Target, an SCP domain-containing protein from Oscillibacter: MKKLHKFWTVLAAAALAAALAVPAQATAWEAGTNANISSAAAEKKEDKPLTAEEFSSEVLRLVNEERADEGLESFGTDAKLAKVAAVRAEESATKFAHERPDGRSVSTAFADEGITFVKAGENLGKGQKTPDELVKDWMESKTHRANILSEKFTVAELGFFTNSAGKIYTALMFLTPSES

Starting binder, a nanobody numbered sequentially along its chain: QVQLVESGGGSVQAGGSLRLSCAASGNTSILHDMGWFRQGPGKEREGVASIRVRSGNAYYTDSVKGRFTISQDNAKNTIYLQMNSLKPEDTAMYFCAGVELSELSAEGPILTQYWGRGTQVTVSS

Predicted structure:
């Protein structure tokens, strides 16, 4: 029986706001038919949940800040890799592992989107509620941190999936594409 | 370092068969998966078939299921693609690929992909 090391699960820390939070304090606003006026003196802030796109953009921003702190260039983006990331985030909700639910290697997820690569990598997340929590957990994990700070990759994209119970699954996909 | 060398390409009439081979050399024990990709005229490169080296489990894209068979000979570090009932749309450059997975590296799980130079398959109607 081949023993696979369990890929780590980064568990949720303390939850404060709803599923998603904006990191900066924002002036409260009110949606509706009235003029959207907020009193700055008695300010009540109402955090909007992040969309999947907002969550992914903020995660990538935070990842690139961690790289800048180490003197590394930011990751580029790639639309095909973003599709791979979305697929892998959803698949990880079925099977939280680098092996796909149908038993295929994760490399086939790249092939399915027509991606060829010199190097590729994957960081999975399960249960984090905010981009800050997710990136903090990855940076505290030796192997996840190593991928984020690797010079072996030039591109990264984040996939985001929420299951029916509201649990967030993420996949940060890393790539150095090959040139044919 | 791994090198992949394809052979067995050529021209065949529709309905015919070809058998491709891909010999791996070098540090072949690092390969987790091997497989075949193809790129037809005016098309993007696509996966065709793959095999998990340790288990021998095989996987196929839908367009080739029932017609193509991937297999391996571990003693020769070689994989094969038996292509039966060939169609003109199977015309493509066929590439062997190998994938290293470094699950236990200090840098975390990293995939490294290795490629052969390709072999041409042409199916005439």
């Amino acid at each position: 029986m081949k023993k696979l090391h369990k890929f780590w699960t980064v568990l949720a820390a303390a939850a404060l706001a709803a599923a998603l939070a904006v990191p900066a304090q924002a002036t409260a606003w009110e949606a509706g038919t009235n003029a959207n006026i907020s009193s700055a003196a008695a300010e009540k802030k109402e955090d909007k949940p992040l969309t999947a796109e907002e969550f992914s953009s903020e995660v990538l921003r935070l990842v690139n800040e961690e790289r800048a702190d180490e003197g590394l260039e930011s990751f580029g983006t790639d639309a095909k890799l973003a599709k791979v990331a979305a697929v892998r985030a959803e698949e990880s909700a079925t099977k939280f592992a680098h092996e796909r639910p149908d038993g295929r290697s994760v490399s086939t997820a790249f092939a399915d989107e027509g991606i060829t690569f010199v190097k590729a990598g994957e960081n999975l997340g399960k249960g984090q509620k905010t981009p800050d929590e997710l990136v903090k957990d990855w940076m505290e994990s030796k192997t996840h941190r190593a991928n984020i700070l690797s010079e072996k990759f030039t591109v990264a994209e984040l996939g985001f999936f929420t299951n029916s119970a509201g649990k967030i699954y993420t996949a940060l996909m890393f790539l150095t594409p090959s040139e044919s | 370092q791994v090198q992949l060398v394809e052979s067995g390409g050529g021209s065949v009439q529709a309905g015919g068969s070809l058998r491709l081979s891909c010999a791996a050399s070098g540090n072949t024990s690092i390969l987790h998966d091997m497989g075949w990709f193809r790129q037809g005229p005016g098309k993007e490169r696509e996966g065709v078939a793959s095999i998990r080296v340790r288990s021998g489990n095989a996987y196929y894209t839908d367009s080739v299921k029932g017609r193509f068979t991937i297999s391996q000979d571990n003693a020769k570090n070689t994989i094969y693609l038996q292509m039966n009932s060939l169609k003109p749309e199977d015309t493509a450059m066929y590439f062997c690929a190998g994938v290293e997975l470094s699950e236990l590296s200090a840098e975390g799980p990293i995939l490294t992909q290795y490629w052969g130079r390709g072999t041409q398959v042409t199916v005439s109607s």

The nanobody's CDR3 runs along a target strand at Val118 to Ala120 and reaches toward the target's His98 loop and the helix bearing Thr143, His144 and Asn147. CDR1 and CDR2 meet the target between Glu99 and Ser105, and framework residues touch its Lys80, Ala111 and Thr116. All structures and outcomes here come from a model's predictions, not from measurement.

## Design 1

R52W replaces a CDR2 arginine that forms a salt bridge with target Glu99 and hydrogen-bonds to the target's Gly103 backbone. The swap is predicted to impair binding. Tryptophan merely packs on Glu99, so the lost polar pairing is the likely cost.

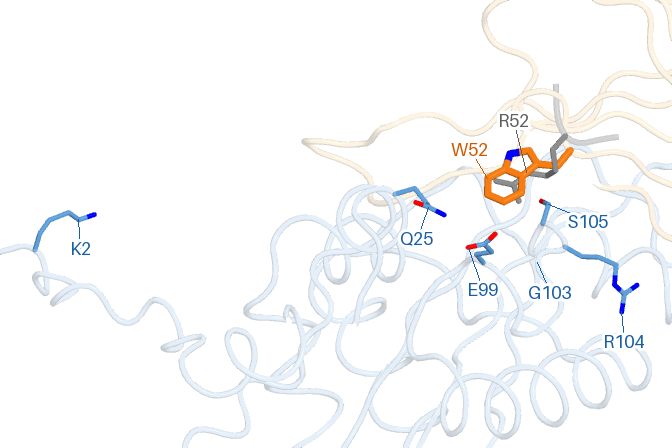
R52W near target Glu99 and Gly103, with the old side chain gray, the new one orange and target residues blue. Here and below, any dashes link polar atoms that lie close in one sampled model; the discussion ignores those that don't recur across predictions.

## Design 2

S105Y/E107Q changes a CDR3 serine that grazes target Thr143 and a glutamate that packs on target Lys152. Predicted binding improves, making this the best design so far. Binder Tyr105 finds no steady partner, Gln107 brushes target His98, Glu122 and His144, and binder Val99 gains packing on target Phe117. The loop may settle better, but neither swap can be credited alone.

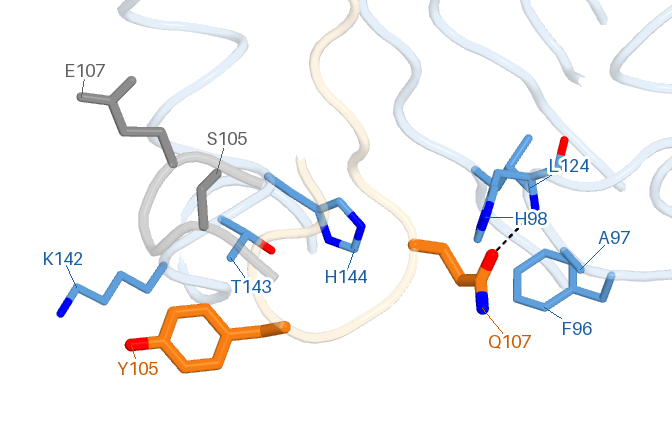
S105Y/E107Q near target His98, Thr143 and His144, with the old binder laid onto the new pose.

## Design 3

R52W/Q113V again removes the arginine paired with target Glu99, along with a glutamine that packs on target Phe117 and hydrogen-bonds to the backbone there and at Val118. Together they are predicted to impair binding severely. The model cannot place the binder with confidence. R52W cost less in the starting design, so the valine may add to the damage.

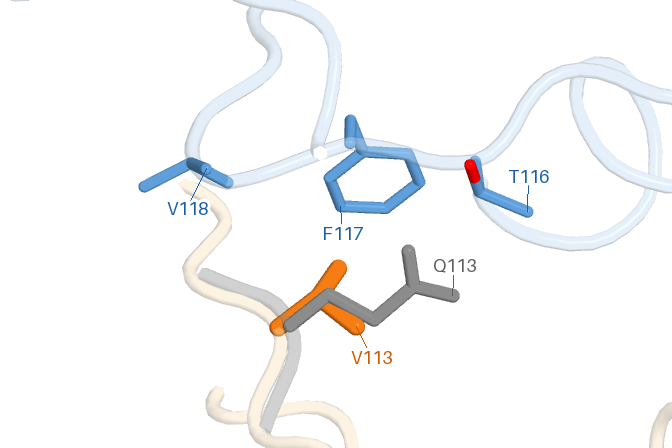
Q113V beside target Thr116, Phe117 and Val118, overlaid on the earlier pose.

## Design 4

Y59Q/Y105R exchanges two binder tyrosines: Tyr59 in CDR2 packs on target Arg104, while Tyr105 has no lasting contact. The pair is predicted to impair binding greatly. Yet Gln59 keeps the packing and hydrogen-bonds to Arg104, and Arg105 bonds to target Asn147. The new bonds apparently cannot make up for one or both rings.

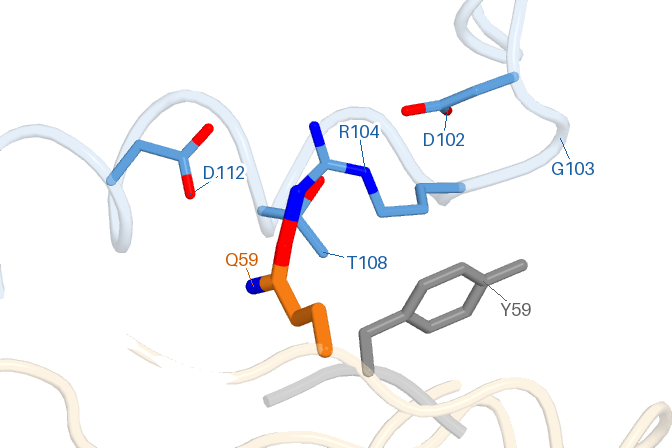
Y59Q near target Gly103, Arg104 and Thr108.

## Design 5

Y59V/Y105V puts valine in place of the same tyrosines, one resting on target Arg104 and one without a steady partner. Binding is predicted to suffer badly. Val59 still packs on Arg104 and Val105 skims target Thr143, so the contacts hardly explain the drop.

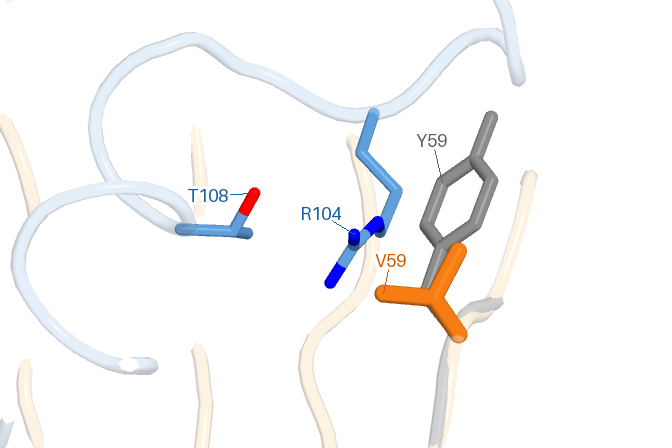
Y59V near target Arg104 and Thr108, with the old binder laid onto the new pose.

## Design 6

I110H alters a CDR3 isoleucine in glancing contact with target Ala120, Asn147, Lys152 and Phe153. This is predicted to impair binding. Histidine packs on target Lys119, but binder Thr112 stops doing so. The binder also loses Asp33's bond to target Ser107 and Val99's packing on target Phe117, suggesting that the ring displaces its neighbours.

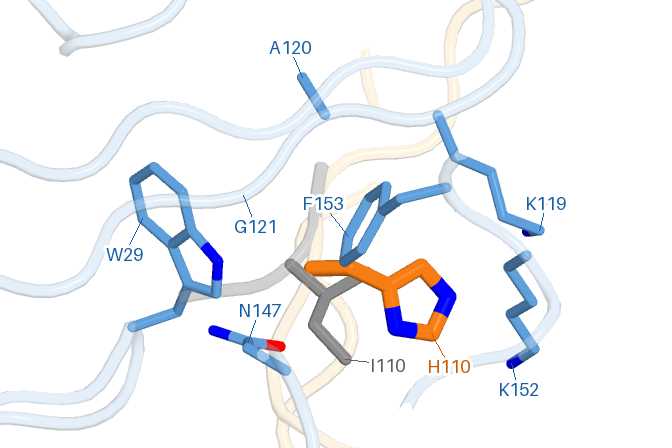
I110H among target Lys119, Ala120, Lys152 and Phe153.

## Design 7

Y105V/P109E replaces the binder's unpartnered tyrosine and a proline that packs on target His98 and Glu122, pairing backbones with the latter. The model predicts sharply impaired binding. Glu109 keeps the His98 contact and backbone bond, and Val105 grazes His98, but the same Asp33 and Val99 contacts go. Repulsion from target Glu122 is plausible, though Y105V could also be responsible.

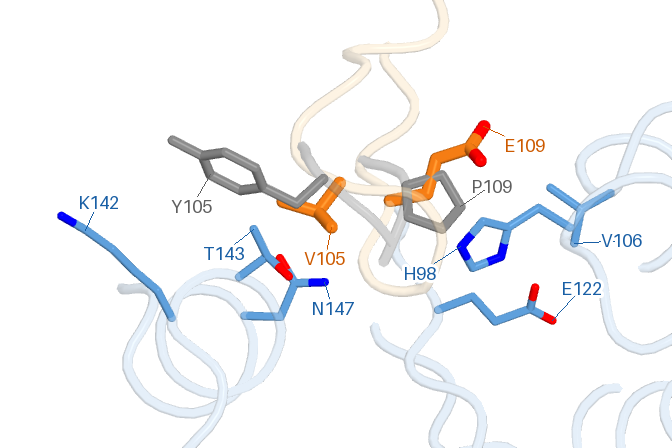
Y105V/P109E near target His98, Glu122 and Thr143.

## Design 8

D33E lengthens a CDR1 aspartate that hydrogen-bonds to target Ser105 and Ser107. Predicted binding weakens. Glutamate keeps only the Ser107 bond, and binder Val99 leaves target Phe117. The shorter acid probably fits these serines better.

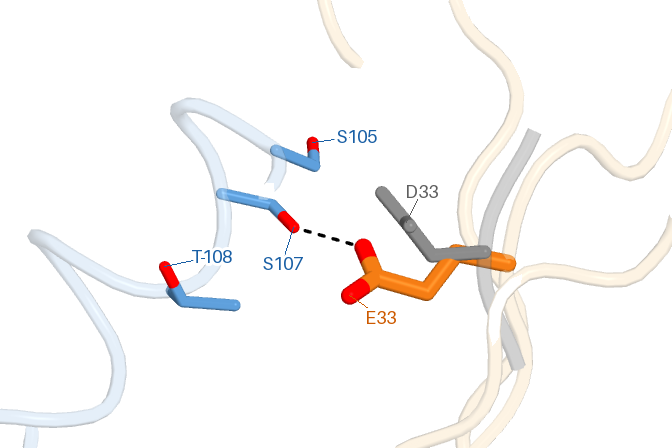
D33E beside target Ser105, Ser107 and Thr108.

## Design 9

E103L/L111Q changes a binder glutamate with no steady contact and a leucine that nestles against target Val106, Ser107, Phe117 and Ala120, pairing backbones with Ala120. The swaps are predicted to impair binding drastically, and no reliable pose emerges. A polar amide in that largely hydrophobic patch is the likelier cause, although it is not tested alone.

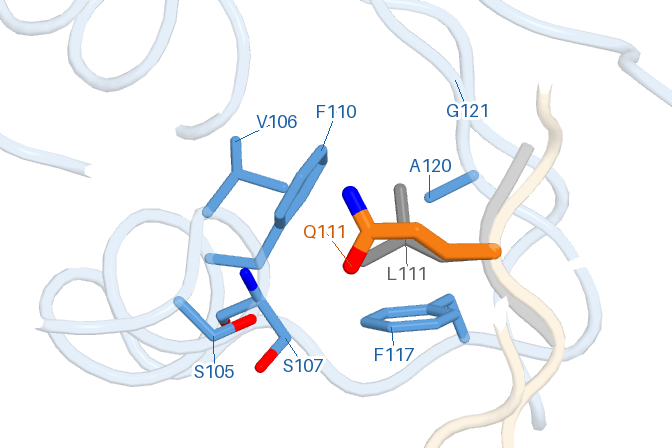
L111Q among target Val106, Phe117 and Ala120, overlaid on the earlier pose.

## Design 10

Y105L changes only the binder tyrosine that lacks a steady partner. Leucine is predicted to impair binding. It packs on target Thr143, but binder Asp33 loses target Ser107 and Val99 loses target Phe117. The tyrosine may therefore act indirectly, by shaping CDR3.

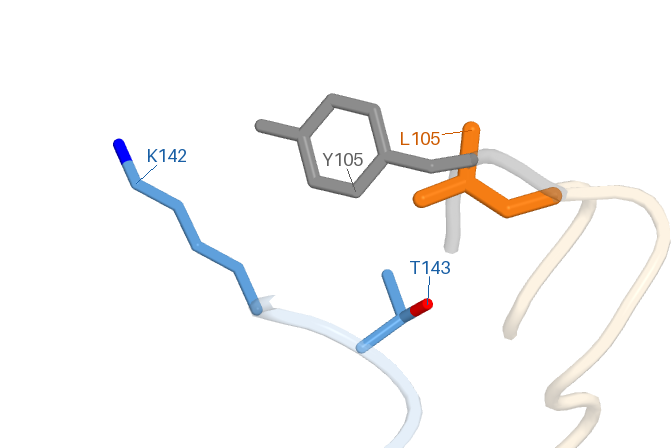
Y105L near target Lys142 and Thr143.

## Design 11

L101I alters a CDR3 leucine that lightly touches target Ser105 and Val106. The swap is predicted to improve binding and joins the best design so far. Isoleucine only brushes Ser105, so contacts do not explain the gain; its branch near the backbone may steady the loop.

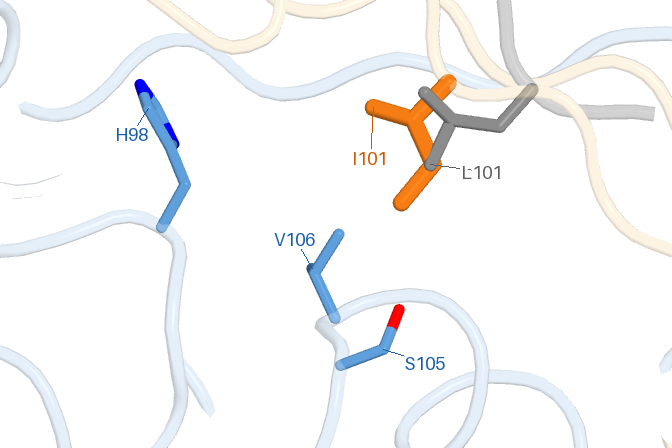
L101I near target His98, Ser105 and Val106.

## Design 12

Y59N/T112W replaces the tyrosine that now bonds to the target's Gly103 backbone and packs on its Arg104, plus a threonine that packs on and hydrogen-bonds to target Lys119. A steep loss of binding is predicted, with no trustworthy pose. Asparagine may cover too little of Arg104, or tryptophan may crowd the strand.

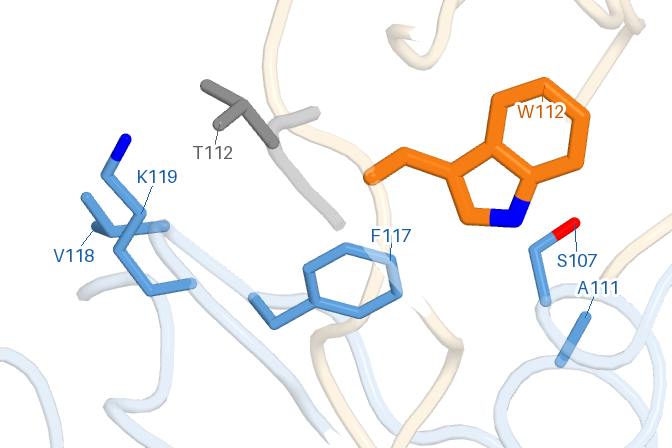
T112W beside target Phe117, Val118 and Lys119, overlaid on the earlier pose.

## Design 13

L104F/Q107G changes a binder leucine without a steady contact and a glutamine that now packs on target His144, its backbone bonding to target Thr143 and His144. Predicted binding is essentially unchanged, and the swaps are not kept. Phe104 grazes target His98, while Gly107 bonds through its backbone to His98 and His144. The glutamine side chain seems dispensable, unless the swaps offset each other.

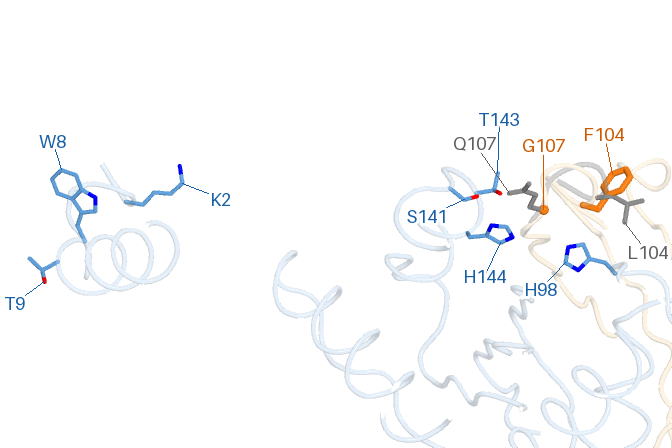
L104F/Q107G near target His98, Thr143 and His144.

## Design 14

Q107G/P109A removes that glutamine from target His144 and the proline resting on target His98. The pair is predicted to improve binding and gives the best design so far. Ala109 still packs on His98 and makes backbone bonds to target Glu122 and Asn147. The backbones of binder Leu104 and Gly107 bond to His98, and binder Ala106 reaches target Phe96 and His144. Some contacts go, including binder Gln113's bond to target Phe117. Smaller residues, and the amide hydrogen that proline lacks, probably let the loop lie closer.

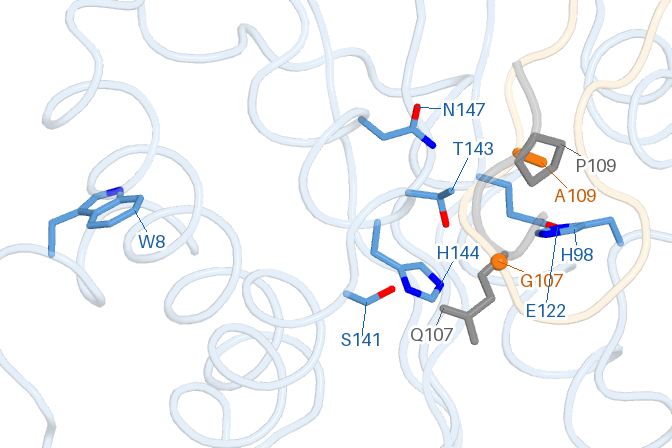
Q107G/P109A near target His98, Glu122, His144 and Asn147.

## Design 15

L111D/T112A replaces the leucine set against target Val106, Phe117 and Ala120 and the threonine bonded to target Lys119. Predicted binding collapses, and the binder's placement becomes uncertain. Burying a charge in the leucine's patch is probably costly, and losing the threonine hydroxyl may contribute.

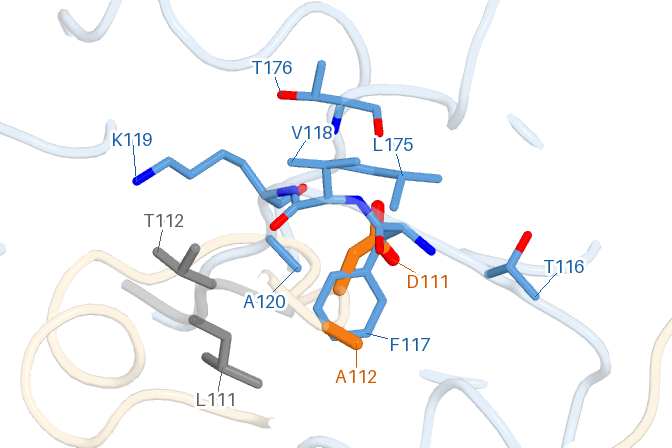
L111D/T112A along target Phe117 to Ala120, overlaid on the earlier pose.

## Design 16

G107E/A109P restores the starting residues where glycine bonds to target His98 and alanine engages target His98, Glu122 and Asn147. The reversion is predicted to impair binding. Glu107 adds contacts with target Ser141 and His144, but Pro109 keeps only the His98 packing. Binder Leu104 and Tyr105 lose their backbone bonds to His98, and Ala106 leaves target Phe96, which suggests a less favorable loop shape.

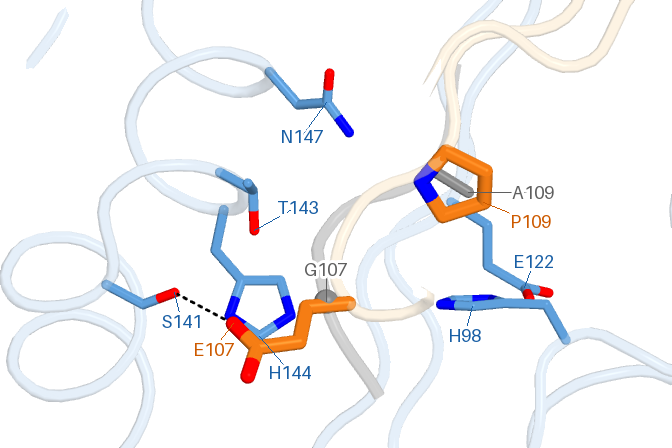
G107E/A109P near target His98, Glu122, Ser141 and His144.

## Design 17

R52K/G108R changes the arginine that meets target Glu99, Gly103 and Ser105, and a glycine whose backbone bonds to target Thr143 and His144. Binding is predicted to decline. Lysine keeps the salt bridge and Gly103 bond but not the Ser105 packing. Arg108 packs along the Thr143 helix, while binder residues 104 to 106 again lose their hold on target His98 and Phe96. Its bulk may shift the loop, though the lysine could share the blame.

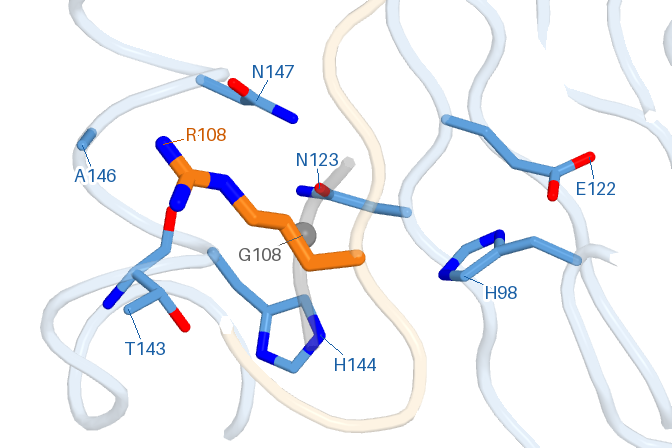
G108R near target His98, Thr143, His144 and Asn147.

## Design 18

S50L/G107L enlarges a CDR2 serine that skims target Thr108 and the glycine bonded to target His98. These swaps are predicted to impair binding. Leu50 still only grazes Thr108, while Leu107 packs on target Phe96 and His144 and pairs backbones with target Leu124. Binder Leu104 and Tyr105 release His98 and Ala106 leaves Phe96, so the new packing seems to displace a better arrangement.

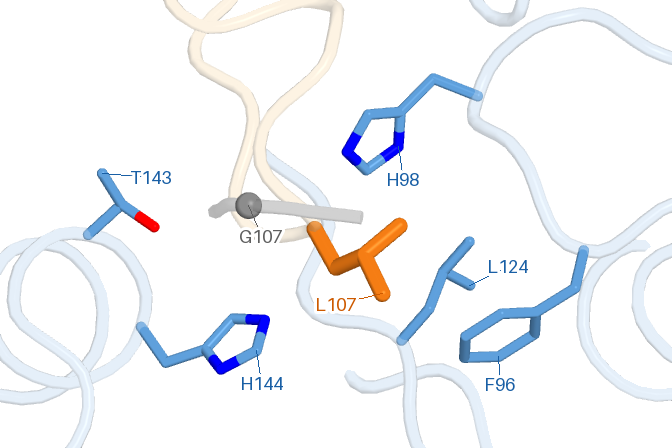
G107L near target Phe96, His98, Leu124 and His144.

## What the target wants

Design 14 is the best overall, carrying L101I/S105Y/E107G/P109A. It is predicted to bind far better than the start, and its modelled interface is confident.

Final sequence: QVQLVESGGGSVQAGGSLRLSCAASGNTSILHDMGWFRQGPGKEREGVASIRVRSGNAYYTDSVKGRFTISQDNAKNTIYLQMNSLKPEDTAMYFCAGVEISELYAGGAILTQYWGRGTQVTVSS

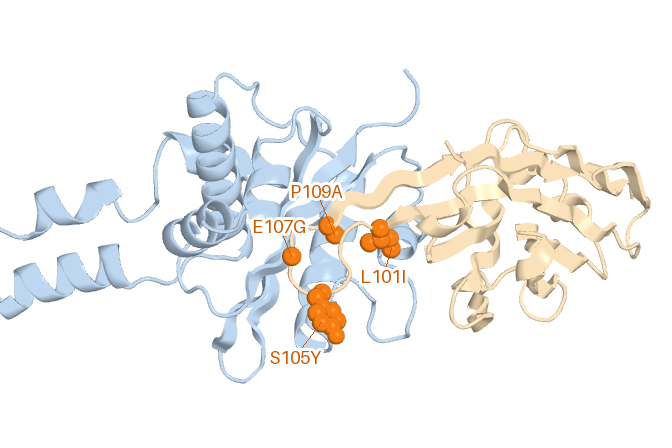
The final complex, target pale blue and binder pale orange, with side chains that differ from the start as orange spheres.

The predictions favor a CDR3 anchored on the target's Phe117 to Ala120 stretch, with hydrophobic Leu111 in the patch beside Val106, Thr112 bonded to Lys119, and Gln113 pairing backbones with Val118. They also favor small residues at binder positions 107 to 109, whose backbone can then engage target His98, Glu122 and the His144 helix. Tyrosine at binder 105 and isoleucines at 101 and 110 seem to help by shaping the loop.

Outside CDR3, the preferred binder residues are a short acid at 33 facing target Ser105, arginine at 52 for target Glu99, and tyrosine at 59 over target Arg104, though that last position is only ever changed alongside another. The predictions argue against polar residues at binder 111, bulk at 107, 108 or 112, and trading the loop's backbone bonds to target His98 for extra side-chain contacts.